# Designing a minibinder against a Megasphaera universal stress protein

A tyrosine stood out from a helix on the target, a universal stress protein from Megasphaera, with charged residues to one side, hydrophobic ones to the other and a strand edge nearby. An 82-residue minibinder was modelled against this site. Nothing was measured at the bench: every structure and every effect on binding was a computed prediction.

Target sequence: MNEELQHILVPVDGSEPSRRALEKAVYLAQKCGSSLTLLTVVDMNKEINSFEQVSTGGYIPGELKEKGYKLLLKLMPLIPDTIHAEAVVQIGDPAQNIVTYSEEHPVDLIIIGNRGLSGLKKILLGSVSNYVLLRSHVPILIMK

Starting binder: NNSDVIIERRRNKDGEIVLVPIFGDNDPFYYKLIAKEIRNPSGKGLEEEAKRVEKKLKKEGVEEDKIKKVVEKAKEIVKENQ

Structure prediction before any mutation:
């Protein structure tokens, strides 16, 4: 196993850029013998504001988790059986949670799409990927 | 970190790769997922389905203590929906 590239983190949100990031991560993991972690962060601010009254305070965690879980069930089979892979669903702020995850777990590289589901085509780098690039101490590969 | 859902790939006894969710304590999401796997095909079916699901989870490598807890909670959910 390549000592420098043992653990690759792949944030995913169902967008095409995140799918391309996953494909690149699989390629690198095959070459380097790396493990993969797929991380999806269900955006609490977007879900709460559009979902119900703010005063209900976090009583929908099961539905938020199910949304992320269903996405990961669709993506995990795309990873060849020869790669050690796991997937994680979190609820929170995607940009902040990705950086925090990389600080609290073994991560040697983050491979992330240049935009998420809501990114505008005119913008080369979405807010999540930009924040991760600026705040993370882990090397970043951004996929267009 | 009780809010995290972790999905692992594991090789079962038959050599097949399966996706195994790792449950946090008191997380209703896990119990709801397992409740969906319990189908009550009339009469005595709930306990039989519960045992089938327990065997499936054990084959997939889920810990015995977690299996029993999750399946009992799932049975409660199934009963409440009847």
């Amino acid at each position: 196993m390549n000592e420098e590239l043992q653990h690759i983190l792949v944030p995913v949100d169902g967008s095409e850029p995140s799918r391309r990031a996953l494909e690149k991560a699989v390629y690198l993991a095959q070459k380097c013998g790396s493990s993969l972690t797929l991380l999806t962060v269900v955006d609490m601010n977007k879900e709460i504001n559009s979902f119900e009254q703010v005063s209900t305070g976090g009583y929908i965690p099961g539905e938020l988790k199910e949304k992320g879980y269903k996405l990961l069930l669709k993506l995990m089979p795309l990873i060849p059986d020869t790669i050690h892979a796991e997937a994680v669903v979190q609820i929170g702020d995607p940009a902040q949670n990705i950086v925090t995850y990389s600080e609290e777990h073994p991560v040697d590289l983050i491979i992330i799409g240049n935009r998420g589901l809501s990114g505008l085509k005119k913008i080369l780098l979405g807010s999540v990927s930009n924040y991760v690039l600026l705040r993370s101490h882990v090397p970043i590969l951004i996929m267009k | 970190n009780n809010s995290d859902v972790i999905i692992e790939r594991r090789r079962n006894k038959d050599g097949e790769i399966v996706l195994v969710p790792i449950f946090g304590d008191n997380d209703p999401f896990y119990y709801k997922l397992i409740a969906k796997e319990i189908r009550n095909p009339s009469g005595k079916g709930l306990e039989e389905e519960a045992k089938r699901v327990e065997k499936k989870l054990k084959k997939e490598g889920v810990e015995e203590d977690k299996i029993k807890k999750v399946v009992e909670k799932a049975k409660e959910i199934v009963k409440e929906n009847q």

In the starting model, that tyrosine, target Y69, met binder I7, P21, F29 and L33. The binder's first strand paired with the target's strand edge, V5 and I7 making backbone hydrogen bonds to target V89 and A87. Binder R9 reached a target loop, and binder L19 rested against target L73 and M76. Binder D27 and K36 formed salt bridges with target K65 and E66, respectively.

Each mutant was made from the running best and compared with it. Its edits were carried forward only if it did better.

1. When N2F/P21K went into the binder, predicted affinity for the target fell. Binder N2, in a loop, had only grazed target K65, while P21, on the second strand, had rested against target Y69. The mutant could not be placed reliably. A long, charged lysine may have been a poor replacement for a compact ring beside the tyrosine, but the effects of the edits could not be separated.

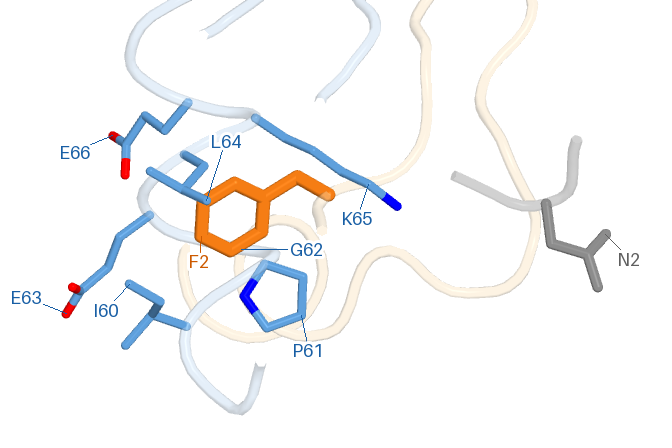
N2F near target K65 and its neighbours, with the mutant laid onto the earlier design's pose, the old side chain in gray, the new one in orange and the target in blue. In every panel, a dashed line is a polar contact in that particular model; a bond that most other predictions lack is treated as absent in the text.

2. The E8K substitution enhanced predicted affinity for the target. On the binder's first strand, E8 had held a negative charge close to another, target E86. The lysine only brushed that glutamate, so the benefit probably came more from relieving repulsion than from a firm new contact. E8K was carried forward.

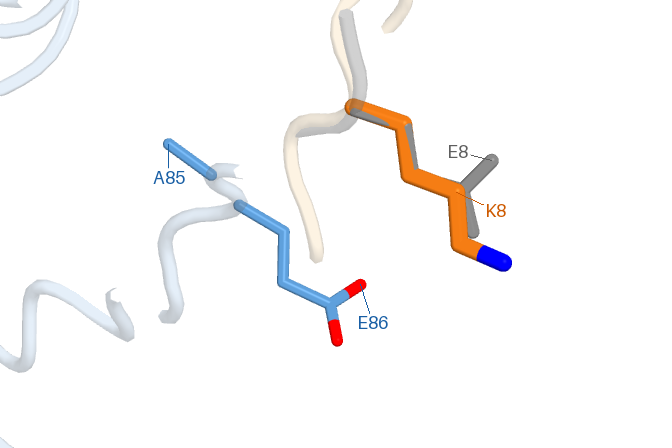
E8K beside target A85 and E86.

3. I7Y/L19F was a large loss for predicted binding. Binder I7 had nestled against target Y69 and L72, and binder L19 against target L73 and M76. No trustworthy complex emerged with the aromatic replacements. The larger rings may have crowded the space between the binder's strands and the target helix, though either edit could have been responsible.

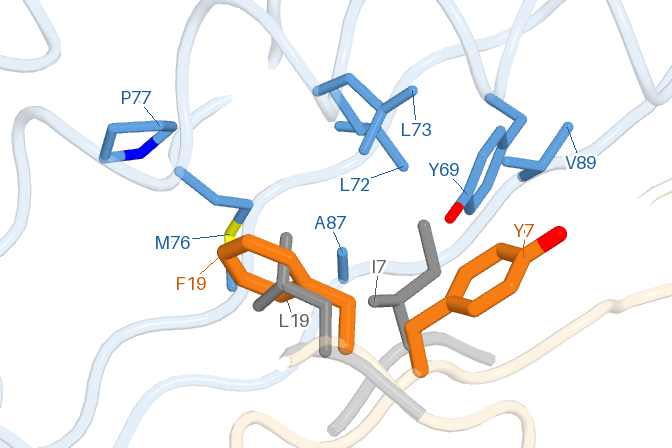
I7Y/L19F among target Y69, L72, L73 and M76.

4. The computed affinity of the D4N/I7F mutant, set against the running best, came out behind. Binder N4 preserved the aspartate's contacts with target V88 and Q90, including the hydrogen bond to Q90. Binder F7 kept the backbone bond to target A87 and still met Y69, but lost L72. Elsewhere, binder S3 lost its hydrogen bond to target K65, and binder V5 its packing against target V89. The salt bridge to target D81 passed from binder R9 to R11. Despite some new contacts, the ring seemed to seat the strand less well than isoleucine had.

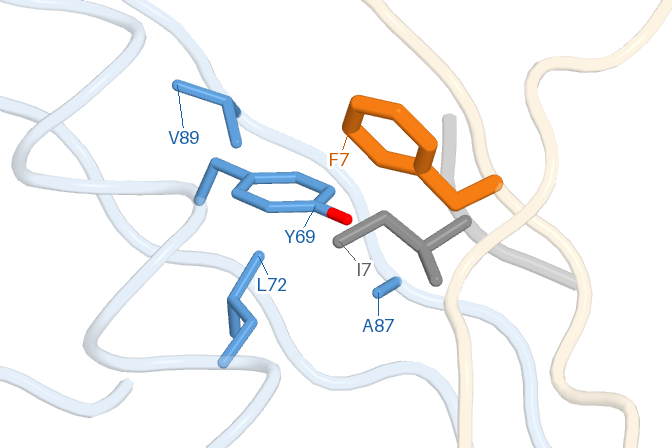
I7F with target Y69, L72, A87 and V89.

5. R9Y: predicted binding deteriorated sharply versus the running best. From the binder's first strand, R9 had lain against target M76 and I79, hydrogen-bonded to the backbone of target I79, P80 and I83, and formed a salt bridge with target D81. With tyrosine there, the binder's position became uncertain. Arginine's charged tip can donate hydrogen bonds to several carbonyls at once, which tyrosine presumably could not imitate.

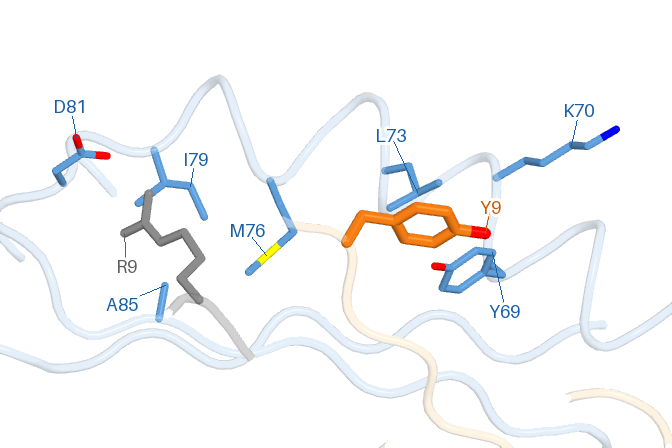
R9Y, laid onto the earlier design's pose, near target M76, I79 and D81.

6. Putting R9H/F29W into the binder made modelled affinity fall steeply, and left no convincing bound arrangement. Histidine was probably too short to reproduce the arginine's bonds to the target loop. Tryptophan added bulk on the binder's first helix, where F29 had fitted against target G62, K65, E66 and Y69. The previous mutant made the loss of R9 a plausible cause, leaving the effect of F29W unknown.

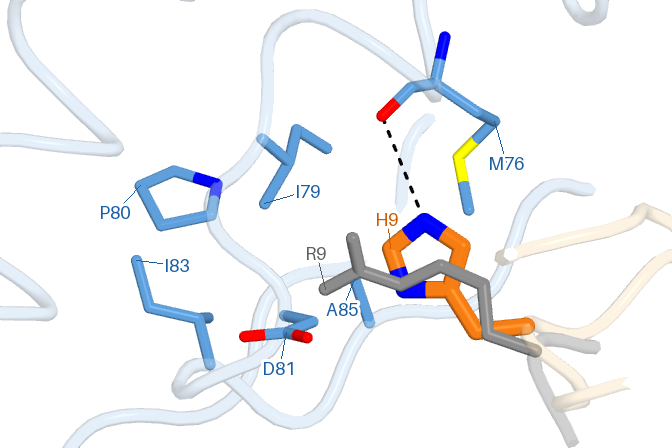
R9H beside target I79, P80, D81 and I83.

7. The L19V substitution reduced predicted affinity. On the binder's second strand, valine touched the same target residues as leucine, L73 and M76, so the contacts alone did not explain the drop. The shorter side chain may have covered that hydrophobic patch less fully.

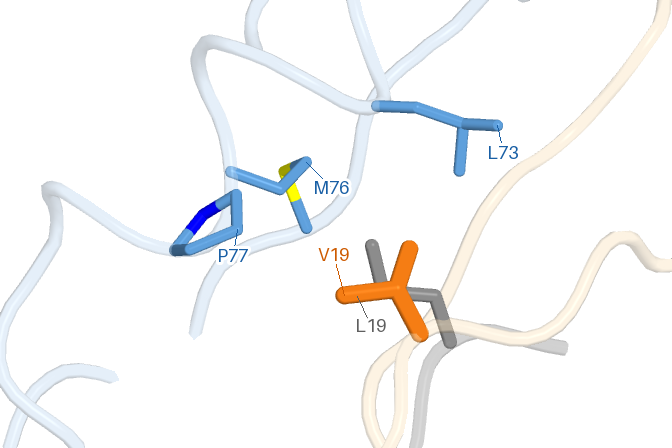
L19V facing target L73, M76 and P77.

8. N1S/E60N was a gain for predicted binding. Position 1 sat at the binder's amino terminus and position 60 in its second helix, and neither made lasting contact with the target before or after. The interface offered no explanation, and neither edit could be credited alone. Both joined E8K in the running best.

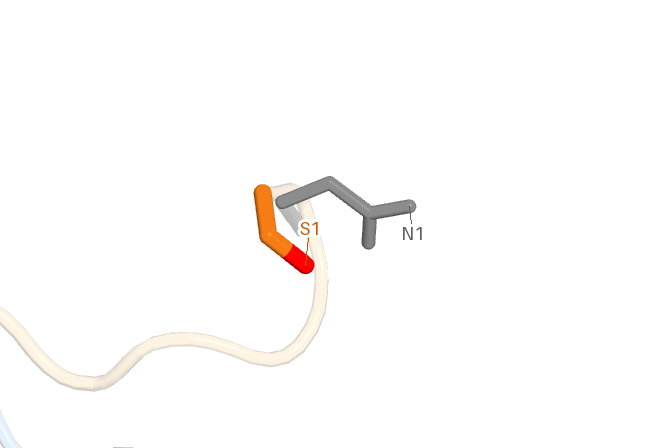
N1S, with no target residue near enough to be drawn.

9. The modelled affinity of the F29M mutant came out far behind that of the running best. Methionine reached the same target residues as phenylalanine: G62, K65, E66 and Y69. Binder K36 also ended up near the like charge of target K70. That may have hurt, and a flexible chain probably filled the space beside target Y69 less well than a flat, rigid ring.

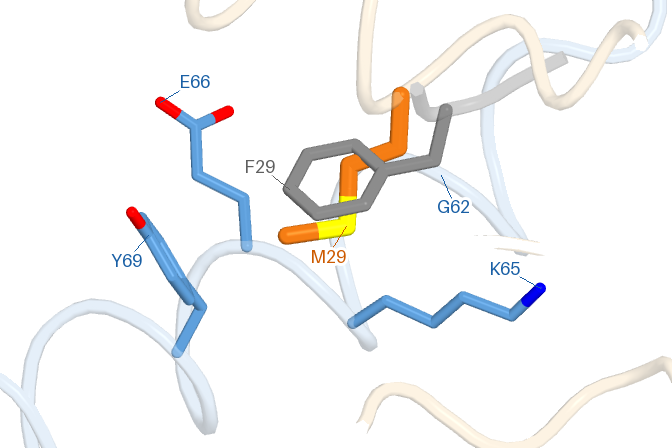
F29M against target G62, K65, E66 and Y69.

10. L19Y/G24D: predicted binding improved over the running best. Binder Y19 lay across target M76 and P77, whereas leucine had met L73 and M76. Binder position 24, in a loop, had no persistent target contact either way. Meanwhile binder I7 gained contact with target M76, binder K8 formed a salt bridge with target E86, and binder R9 settled against target D81. Aromatic rings often sit well on methionine and proline, making the tyrosine the likelier contributor, though this mutant did not isolate it. Both edits were kept.

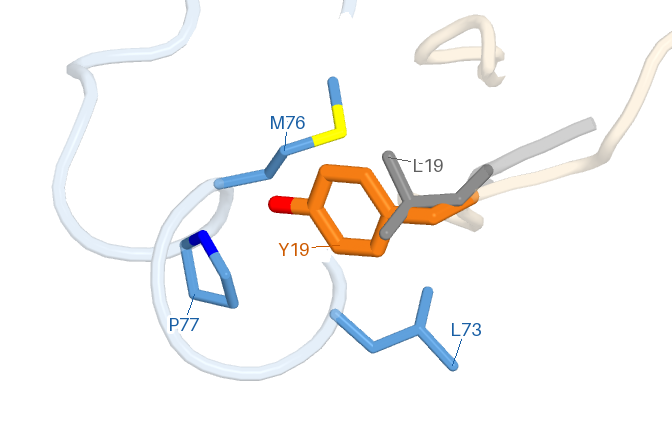
L19Y with target L73, M76 and P77.

11. When D4P/V5L went into the binder, expected affinity fell a long way. Binder D4 had leaned on target V88 and Q90 and hydrogen-bonded to Q90; proline merely skimmed that strand. Binder L5 kept the backbone pairing and side-chain contact with target V89, but traded target K65 for Y69. Losing the hold on Q90 was a plausible cause, although the larger leucine may also have contributed.

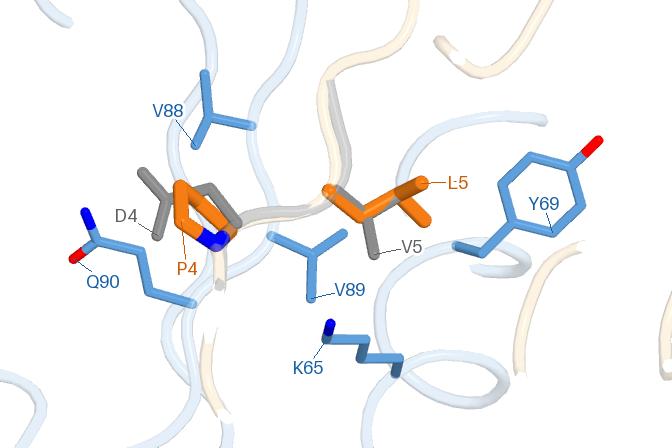
D4P/V5L near target K65, Y69, V88, V89 and Q90.

12. The R9Q/Y19L substitutions greatly reduced predicted affinity, and the mutant had no dependable placement. Binder R9 had been bonded to the target loop's backbone, and binder Y19 had covered target M76 and P77. Glutamine can donate hydrogen bonds but lacks arginine's reach and charge, while leucine lacks the ring. Either change could have loosened this end of the interface.

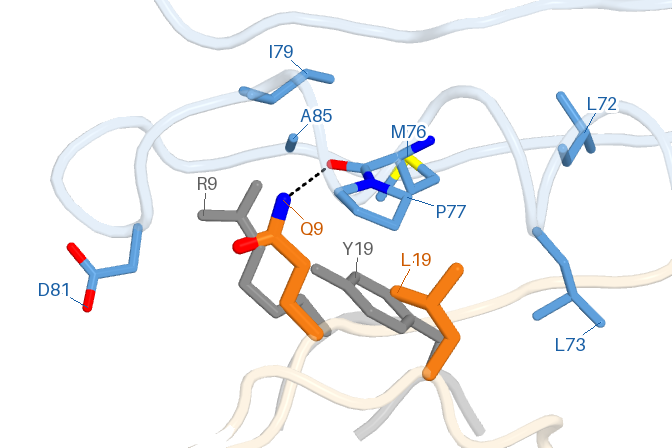
R9Q/Y19L near target M76, P77, I79 and D81.

13. Y19L alone was a large loss for computed binding. Leucine returned to target L73 and M76, giving up P77. Binder I7 lost target M76, and although binder R9 regained that methionine, it no longer rested on target D81. A salt bridge between binder R11 and target D81 also disappeared. Because binder D24 stayed in place, this reversal supported the tyrosine as the source of the earlier gain, perhaps partly through seating its neighbours.

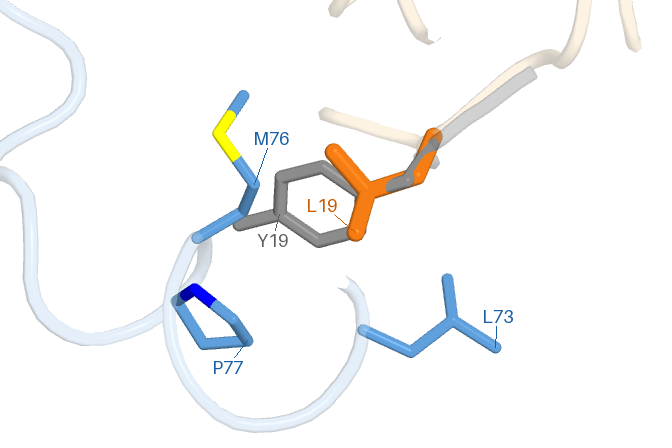
Y19L beside target L73, M76 and P77.

14. The predicted affinity of the Y19V/L33S mutant, set against the running best, came out far behind. The edits removed the ring that had covered target M76 and P77, along with a leucine on the binder's first helix that had touched target Y69. How the mutant would sit was unclear. Both replacements were smaller, and serine was polar, so lost hydrophobic contact was a reasonable explanation.

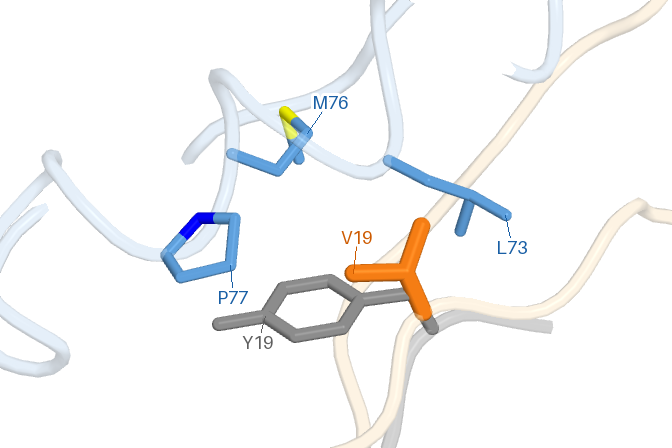
Y19V facing target L73, M76 and P77.

15. K36H: modelled binding deteriorated versus the running best. From the binder's first helix, K36 had lain against target E66 and formed a salt bridge with it. Histidine, shorter and mostly uncharged at neutral pH, did not stay in touch with the target. Binder F29 also lost target G62, and binder I17 lost target D81. The glutamate appeared to favor a long, positive partner.

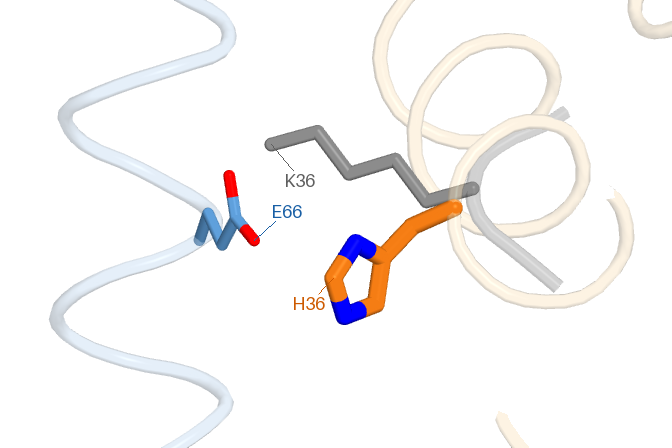
K36H and target E66.

16. With D4L/F29L in the binder, predicted affinity fell heavily, and no reliable complex was found. Leucine at binder position 4 had no side-chain group to hydrogen-bond with target Q90. At binder position 29, it lacked the ring that had spanned target G62, K65, E66 and Y69. The result agreed with F29M, but the share of each edit remained unknown.

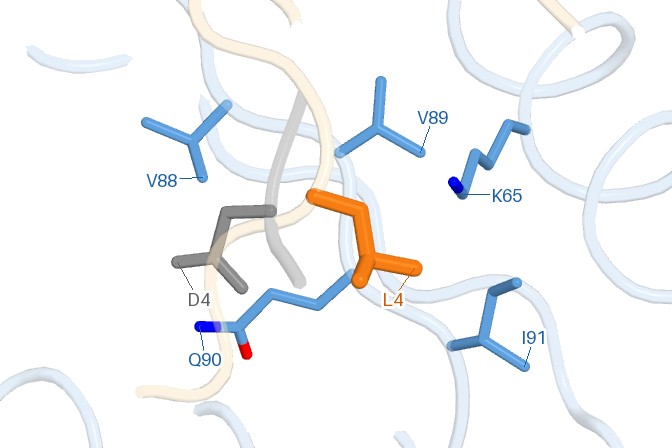
D4L near target K65, V88, V89 and Q90.

17. The P21L substitution strongly reduced computed affinity. Leucine still touched target Y69, as proline had, but binder F29 and L33 both lost that tyrosine, and binder I7 lost target M76. The bigger side chain seemed to keep its own contact at its neighbours' expense. Compact proline may have left room for the binder's helix to close around target Y69.

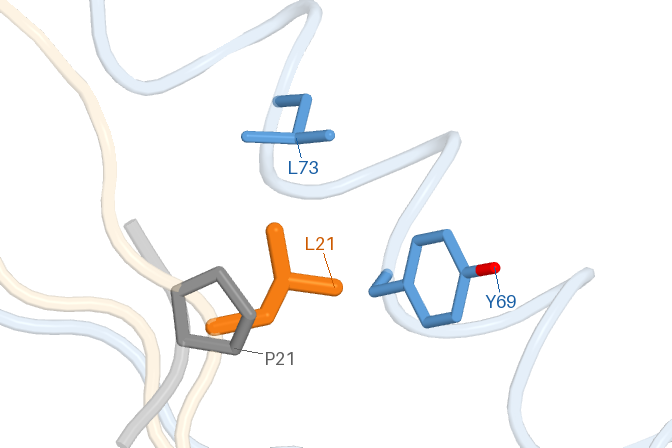
P21L beside target Y69 and L73.

18. I7T/P21V was a major loss for predicted binding. Binder I7 had contacted target Y69, L72 and M76, and binder P21 had also met target Y69. The mutant's bound position was unresolved. Threonine brought a hydroxyl to a hydrophobic spot and valine replaced proline's ring with a branch, so either might have disturbed the cluster around the tyrosine.

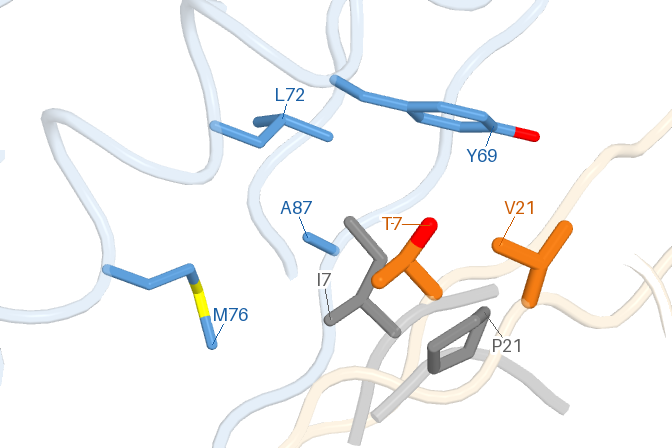
I7T/P21V with target Y69, L72, M76 and A87.

19. The expected affinity of the D27N/K32Q mutant came out far behind that of the running best. In a binder loop, D27's salt bridge to target K65 became a hydrogen bond from neutral asparagine. On the binder's first helix, Q32 picked up target Y59, where K32 had no regular partner. The lost charge pairing probably outweighed that new contact, although neither edit was tried alone.

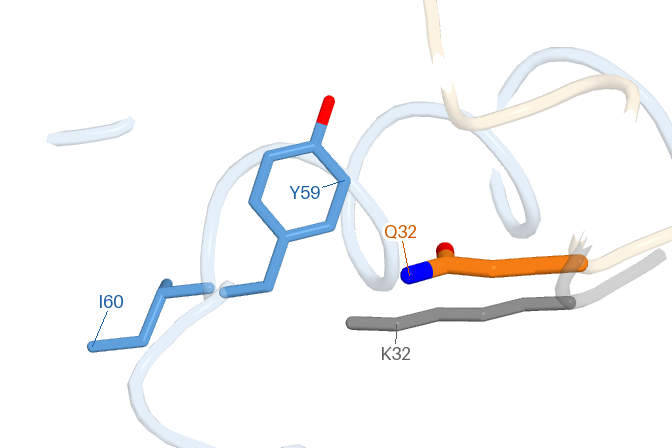
K32Q near target Y59 and I60.

The best design overall was mutant 10, which carried N1S/E8K/L19Y/G24D/E60N. It was predicted to bind far better than the starting design, and its interface was modelled with confidence.

Final binder: SNSDVIIKRRRNKDGEIVYVPIFDDNDPFYYKLIAKEIRNPSGKGLEEEAKRVEKKLKKNGVEEDKIKKVVEKAKEIVKENQ

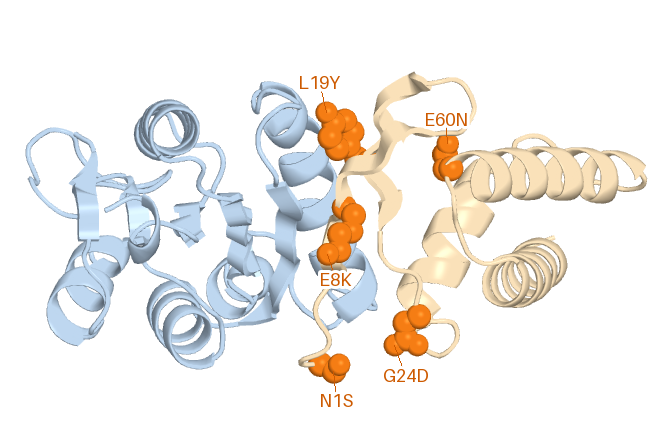
The whole final complex, with the target in pale blue, the binder in pale orange and the side chains that differ from the start as orange spheres.

Against this target, the predictions favored a binder strand paired through V5 and I7 with target V89 and A87, and a closely fitted cluster around target Y69. That cluster used binder isoleucine at 7, compact proline at 21, phenylalanine at 29 and leucine at 33. Further along, they favored arginine at binder position 9 for the target loop's backbone, and tyrosine at 19 to cover target M76 and P77.

Around the rim, the predictions favored complementary charges: binder K8 opposite target E86, binder K36 opposite target E66 and, less certainly, binder D27 opposite target K65. Binder position 4 seemed to need a hydrogen-bonding partner for target Q90, though the evidence there, as at 7 and 33, came only from paired edits. The changes to avoid were an acid facing target E86, extra bulk at binder positions 7 or 21, replacement of the arginine at 9, and aliphatic substitutes for the rings at 19 and 29, even when they touched the same target residues.